# Reading a Minibinder Interface, Substitution by Substitution

Target, a DUF4259 domain-containing protein from Actinomycetaceae: MKDALQKVTAEIEHGTAKLGWDRPPALYALVKTSTLLGQPDLPPDIAQQVRAEWDGGDNHLSAILQEQMPEDNIEEMLPRLAWPEDVLGAVVCVERVIVPPEVEQQAPDDEDAAIEFISNHPQRAEVRLVVSALRSGETWSMIRARDFDADETVASGDNLVPQLAELLTASLTPDHD

Starting binder, a minibinder of 79 residues: MIIELNFKNSEGPLTVTVEFDDDEDISIIEILEIIHDTVKEKKEEDPDLTVEMPLIKNDGEPGDSEFNIDGELVYLPAN

This is the structural model for those sequences.
Amino acid sequence: MKDALQKVTAEIEHGTAKLGWDRPPALYALVKTSTLLGQPDLPPDIAQQVRAEWDGGDNHLSAILQEQMPEDNIEEMLPRLAWPEDVLGAVVCVERVIVPPEVEQQAPDDEDAAIEFISNHPQRAEVRLVVSALRSGETWSMIRARDFDADETVASGDNLVPQLAELLTASLTPDHD
Amino acid sequence: MIIELNFKNSEGPLTVTVEFDDDEDISIIEILEIIHDTVKEKKEEDPDLTVEMPLIKNDGEPGDSEFNIDGELVYLPAN
């Protein structure tokens, strides 16, 4: 399942890059492709697309966009999510501005002043974070910089964005709250 | 922490590794810059080089890491 998680995460990351920047956060449910194709009410054009994308493996995962979310509440919304039992995992895709930790420590306490300080800082970077998790505990993370916007310069690893990975994992765990 | 860059050309695979001590503070911004600069340098040396997905690893082991990149996410309304 870990290889399937990494594959579907990369497909979402690279596919999102083709759509460009300045997009709202997106949330995806992960289901086994075989389970999805077994749904009797799956529209035929969707089923054809899913079959075309399937690698034929029993562990292949399909991602189902849940809906794009309001941009300013992902960290508030993730703890409140619960997923149906047949959803094996989830992926979140979000754009953020980051600065080095020493710069963040210098930011004013006032929220509006902090936003202005960080937004104008010469060490700021804009990134797209794609973070995925399975109910079984595996995670994957991918980070693309707007200034280095190419598939070959995307960083990947198990836990590059631990805050999002923890929230996503908690949403997949029964009795989280 | 290790940044692993996997390249290949007609001659076969090439791996470049950048290693950091556990006590080095390196931000995600610096990691992304290192990846970019290294890829650019290698492609200038060999324009036919292809790049596989760069990997961030703990101690050269793929996949299973408690090690976090020191960088804080800051939410801004530009999203």

## The site

The binder lies against a mostly hydrophobic surface of the target with acidic residues around it. Binder helix 1 faces target residues I98, V99, P100, I143 and F148. Binder strand 3 runs beside target T153 to S156, and the binder's C-terminal tail lies near target V97.

Structures and outcomes alike are computed: every change in binding described here is a prediction, not a measurement. Each mutant is built on the parent sequence, meaning the best design so far, and replaces it only if it is predicted to bind better.

## Helix 1, strand 3 and the loops

The first mutant combines K43R, V51I, G63P and E72D. Together they are likely, relative to the parent sequence, neutral for binding the target. Binder R43 keeps the salt bridge that K43 makes with target E152, and I51 still touches E152. P63 loses a slight contact with target D158, while D72 stays loosely placed near I98 and V99. The swaps are probably too conservative to matter, and the parent stays.

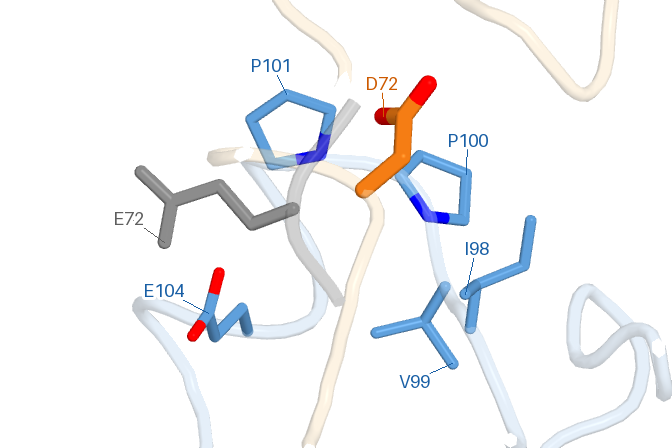
Close-up of E72D, with the old side chain gray, the new one orange, and target residues I98, V99, P100, P101 and E104 blue. Here and below, any dashes link polar atoms that lie close in one sampled model; some don't hold up in repeat predictions, and the text doesn't count them.

Next come I35T, H36L, E72R and P77R. On the matter of this set, predicted binding suffers badly. In the parent, binder I35 sits against target T153 and A155, and H36 against F148. The mutant has no reliable modelled placement, so there are no new contacts to compare. One possible factor is T35, which puts a polar group where a hydrophobic one sat, but the four substitutions can't be separated. None is kept.

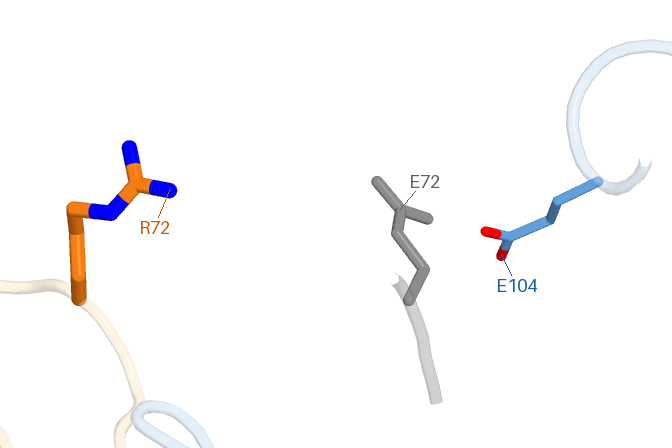
Close-up of E72R laid onto the earlier design's pose, with target residue E104.

## The C-terminal tail and its neighbors

This mutant carries L73K and V74F. Predicted binding of the target by this binder improves after the pair. Binder L73 has only loose contacts; K73 reaches target E104, its opposite in charge. V74 touches target V97 and I118, whereas F74 lies against R96, I98, L129 and V161. The backbone hydrogen bond to V97 passes from residue 74 to binder Y75. The larger aromatic side chain probably covers more of the hydrophobic surface, though the two effects aren't isolated. Both substitutions enter the parent sequence.

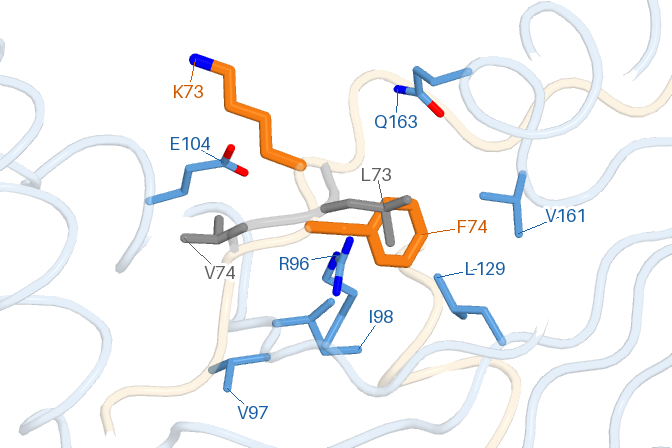
Close-up of L73K and V74F, with target residues R96, V97, I98, E104, L129, V161 and Q163.

H36P and L76P are paired next. The mutant looks, by prediction, like a far worse binder than the parent sequence. Binder H36 touches target F148 and T153, and L76 touches D72 and R96; the mutant has no dependable pose to set against this. Proline fits poorly inside a helix, so H36P is a plausible culprit, but the pair doesn't prove it. The parent is unchanged.

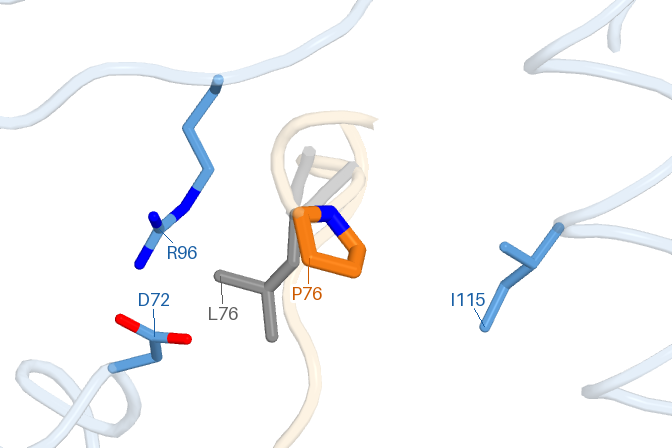
Close-up of L76P, with target residues D72, R96 and I115.

The following mutant has M53F and A78M. Looking at the two together, the predicted binding verdict is strongly unfavorable. Binder M53, in strand 3, nestles against target W140, M142 and S156, while F53 holds no steady contact. M78 gains I115 and S119, and K73 forms a salt bridge with E104, yet neither gain rescues the mutant. Perhaps the bulky, rigid ring can't fit where flexible methionine does. Both substitutions are dropped.

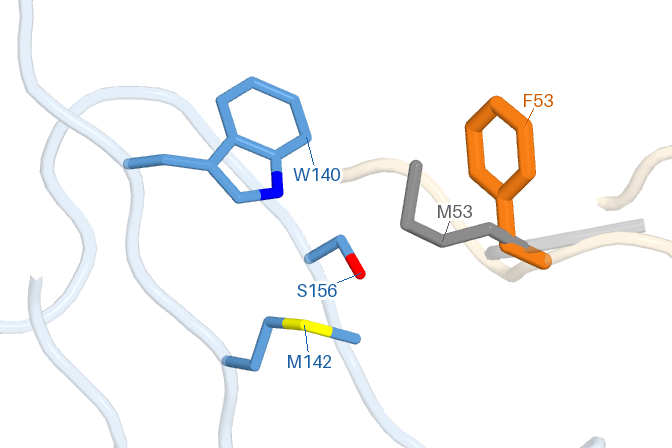
Close-up of M53F, with target residues W140, M142 and S156.

## The hydrophobic face of helix 1 and strand 3

I29K, L32Q, V51A and I56A are made together. Here's the takeaway for this mutant: predicted binding deteriorates sharply. In the parent, binder I29 meets target I98, V99, P100 and A125; L32 meets I143; V51 meets E152; and I56 meets A155 and L160. No trustworthy pose remains. The likely reason is the combined loss of hydrophobic surface, with a charge added at position 29. The parent stands.

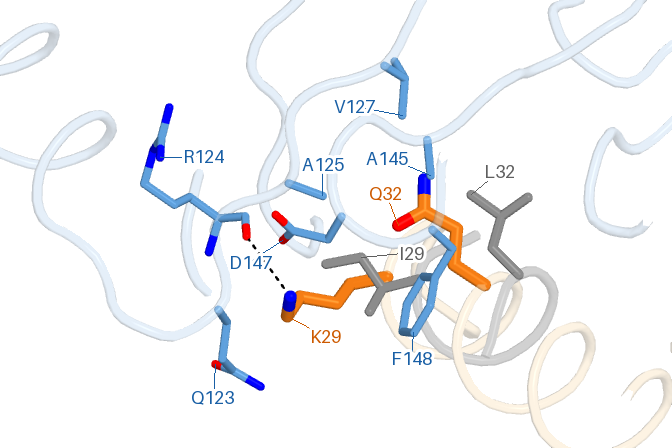
Close-up of I29K and L32Q, with target residues Q123, R124, A125, V127, A145, D147 and F148.

Another mutant joins E33W, I56M, Y75F and A78N. The set is likely, relative to the parent sequence, strongly detrimental to binding the target. Binder E33 rests on target F148, I56 on A155 and L160, and Y75 on V97 and I118, with a hydrogen bond to E104. The mutant's pose is unreliable. Phenylalanine lacks the hydroxyl needed for that last bond, which may contribute, but no single substitution can be blamed. The parent remains.

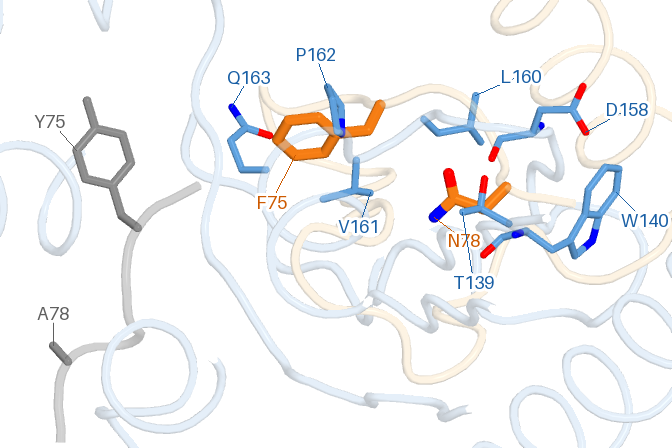
Close-up of Y75F and A78N laid onto the earlier design's pose, with target residues T139, W140, D158, L160, V161, P162 and Q163.

L32R is tested with L76V. On the matter of this pair, predicted binding is unaffected. Binder L32 touches target I143; R32 instead lies along A145 and F148 and forms a salt bridge with D147. V76 keeps D72 but loses R96, which binder P77 now touches along with V97. The new charge pairing may offset the lost hydrophobic contact. Neither substitution is carried forward.

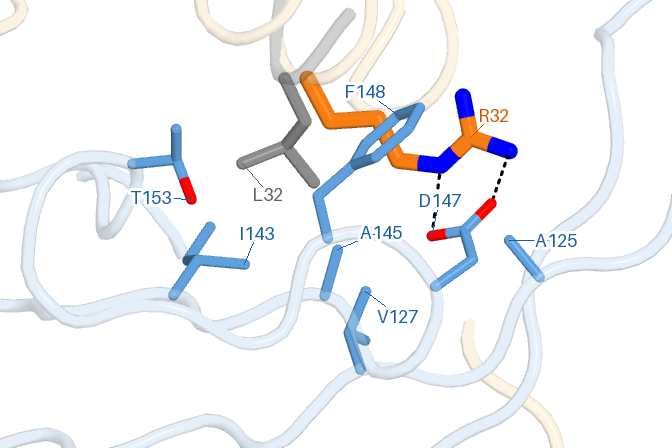
Close-up of L32R, with target residues A125, V127, I143, A145, D147, F148 and T153.

I29V and I56L follow. Predicted binding of the target by this binder deteriorates after the two changes. V29 still touches target I98, V99 and A125 but no longer P100, as might be expected of a smaller side chain. L56 keeps both its hydrophobic contacts and its backbone hydrogen bond to S156. The contacts thus explain only part of the loss, and the parent is retained.

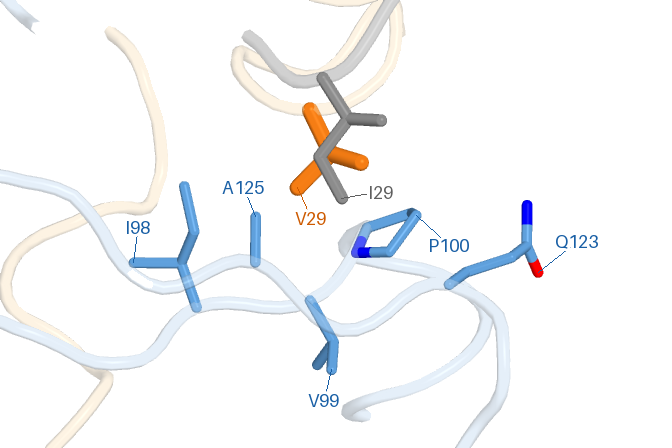
Close-up of I29V, with target residues I98, V99, P100, Q123 and A125.

## Strand 3 beside target S156

The next mutant contains I28L and P54V. It looks, by prediction, like a better binder than the parent sequence. L28 keeps the contacts of I28 with target I98 and I143. V54 gives up side-chain contact with E152, T153 and V154 but keeps the backbone hydrogen bond to S156. Elsewhere, F74 gains V127 and M53 loses S156. Valine generally suits a strand better than proline, which may help; the contacts alone don't explain the gain. Both substitutions join the parent.

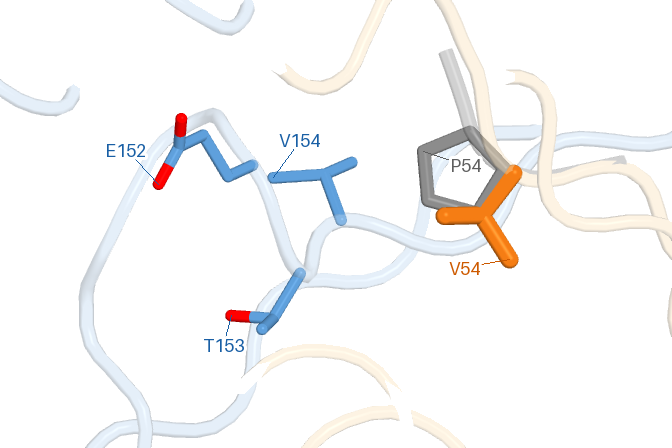
Close-up of P54V, with target residues E152, T153 and V154.

V54G comes with S65N. Looking at this pair, the predicted binding verdict is strongly unfavorable. G54 retains the backbone hydrogen bond to target S156, and N65 keeps only a faint contact with D158. The listed contacts don't account for so large a drop. Glycine's missing side chain and added flexibility may weaken the strand. The parent keeps V54 and S65.

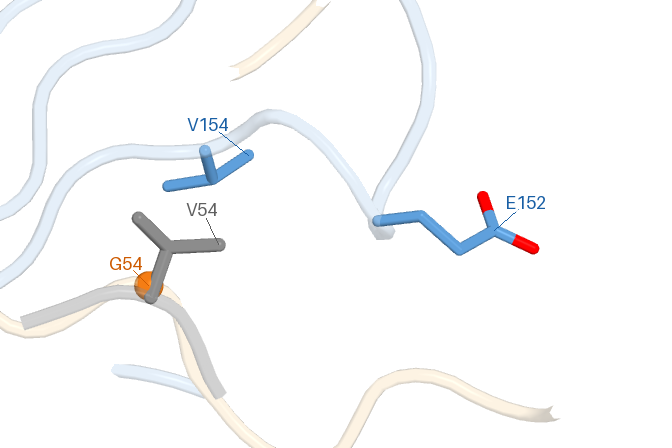
Close-up of V54G, with target residues E152 and V154.

## The helix position facing target F148

H36A is made with S65A. Here's the takeaway for this mutant: predicted binding holds steady. A36 still touches target F148, despite being much smaller than histidine. A65 loses its light contact with the target, and the backbone hydrogen bond from binder E72 to Q163 disappears. Apparently none of these is critical here. The parent is unchanged.

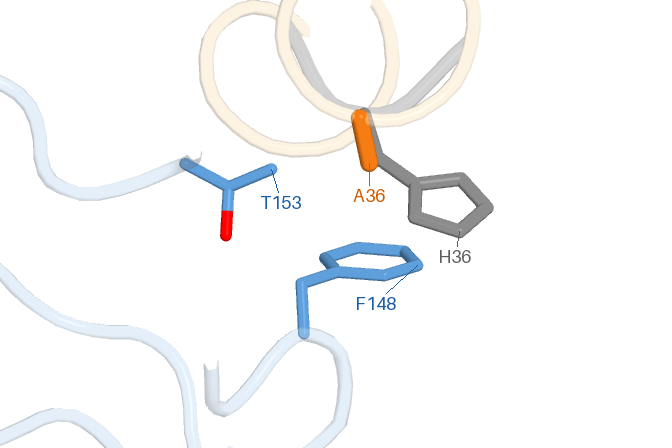
Close-up of H36A, with target residues F148 and T153.

H36L now appears with V51P. The pair is likely, relative to the parent sequence, detrimental to binding the target. L36 still touches target F148 and P51 still touches E152, while F74 trades V127 for Q163. Direct contacts therefore say little about the cause. Proline often disrupts a strand, so V51P may be responsible, but H36L can't be cleared. Neither is adopted.

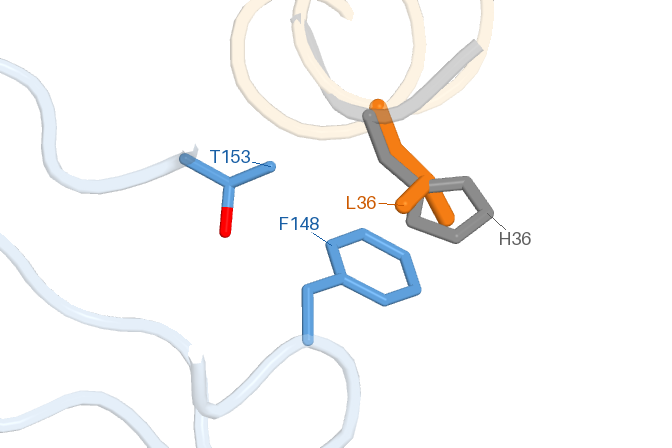
Close-up of H36L, with target residues F148 and T153.

## Helix 1 and the loops, revisited

S27T, I29Y, L32M and F67Y arrive together. On the matter of these four, predicted binding is unaffected. Y29 leaves target I98, V99 and P100 for D147 and F148, and hydrogen-bonds to D147. M32 spreads over more residues, including I143 and F148; T27 keeps P101; Y67 loosens its hold on L160. The gains and losses plausibly cancel. The parent stays.

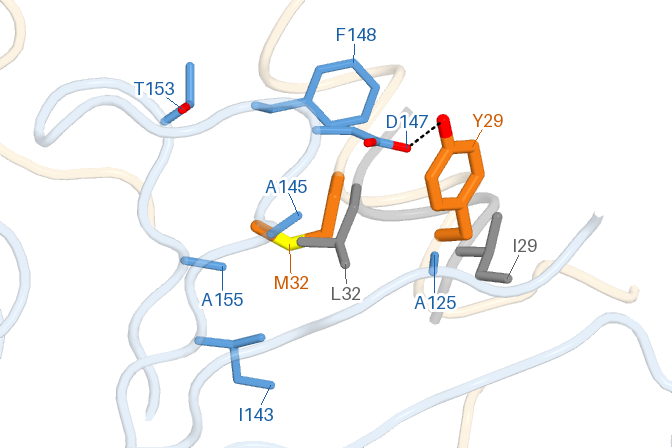
Close-up of I29Y and L32M, with target residues A125, I143, A145, D147, F148, T153 and A155.

S65K is combined with A78S. Predicted binding of the target by this binder remains comparable after both. K65 finds no steady partner on the target, and S78 touches S119 as lightly as A78 does. With so little contact before or after, a small effect is unsurprising. Neither is kept.

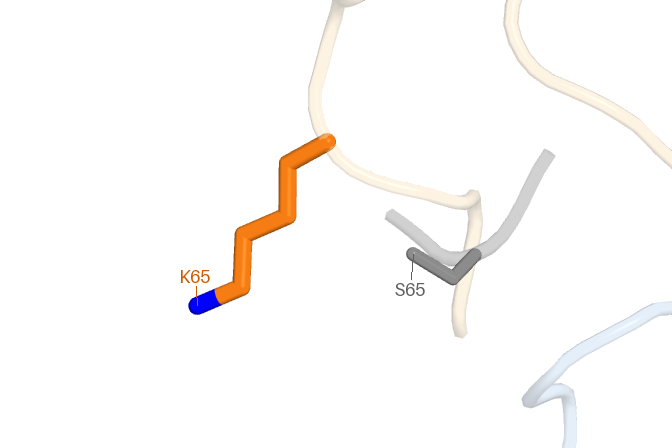
Close-up of S65K with the old binder laid onto the new pose; no target residue is close enough to be drawn.

I35V and N68S form the next mutant. It looks, by prediction, like neither a better nor a worse binder than the parent sequence. V35 keeps target T153 but loses A155. S68 gives up L160, keeps P162 and hydrogen-bonds through its side chain to the backbone of N159. Valine remains hydrophobic, which may be enough at position 35. The parent is retained.

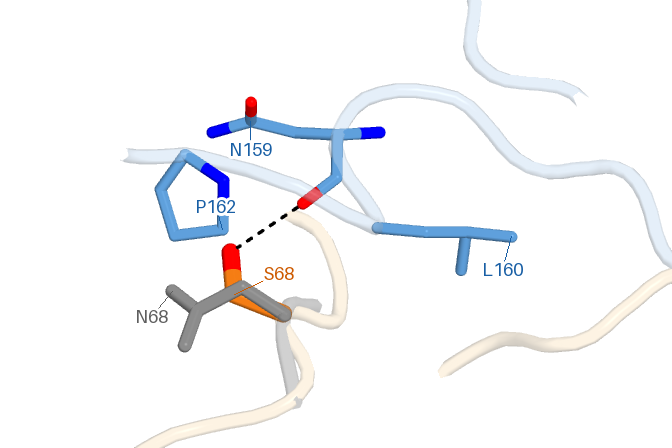
Close-up of N68S, with target residues N159, L160 and P162.

## Strand 3 and the tail's acidic surroundings

This mutant brings together L55E, E72Q, L76P and P77K. Looking at the four, the predicted binding verdict is favorable. K77 forms salt bridges with target D22, E95 and E126, although R146, of like charge, is close by. E55 keeps W140 but loses S156. Q72 exchanges a backbone hydrogen bond to Q163 for contact with I98, and P76 moves from D72 and R96 to I115. A positive charge among three acids is a likely contributor, but the others aren't isolated. All four enter the parent sequence.

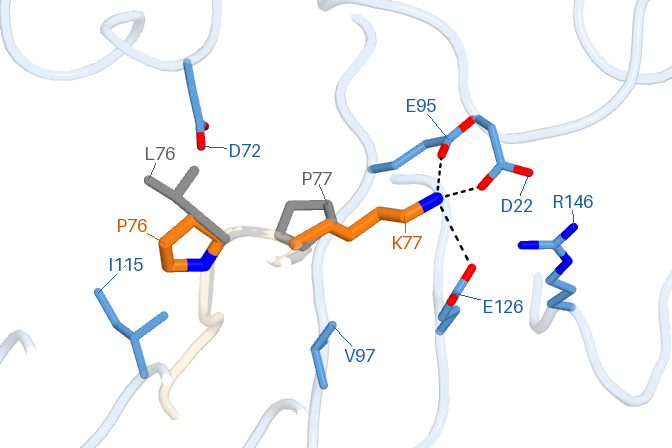
Close-up of L76P and P77K, with target residues D22, D72, E95, V97, I115, E126 and R146.

## The finished complex

That last mutant is the overall best, predicted to bind far better than the starting design, with a confidently modelled interface. It carries I28L, P54V, L55E, E72Q, L73K, V74F, L76P and P77K.

Final binder: MIIELNFKNSEGPLTVTVEFDDDEDISLIEILEIIHDTVKEKKEEDPDLTVEMVEIKNDGEPGDSEFNIDGQKFYPKAN

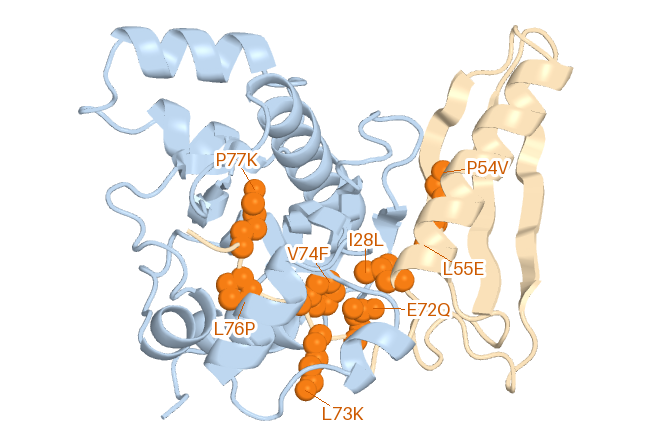
The whole final complex, with the target pale blue, the binder pale orange, and side chains that differ from the start shown as orange spheres.

## What this target wants from a binder

The predictions favor a hydrophobic helix face at binder positions 28, 29 and 35, set against target I98, V99, P100, I143, T153 and A155. Position 29 also accepts tyrosine, and position 32 accepts methionine or arginine, each in a mutant that holds steady.

In strand 3, M53, V54 and I56 look worth keeping: every mutant that changes one of them from the final sequence's residue is predicted to lose, though always alongside other substitutions. In the tail, a large aromatic at 74 suits the hydrophobic patch, Y75 bridges V97 and E104, and lysines at 73 and 77 suit the acidic surroundings. Arginine at 77 appears only in a failing mutant of four changes, so it remains untested on its own.

Best avoided are glycine at 54 and, more tentatively, proline at 36: its partner in that losing mutant, L76P, later sits in the best design. Alanine at 36 and changes at 65 to alanine or lysine appear tolerated.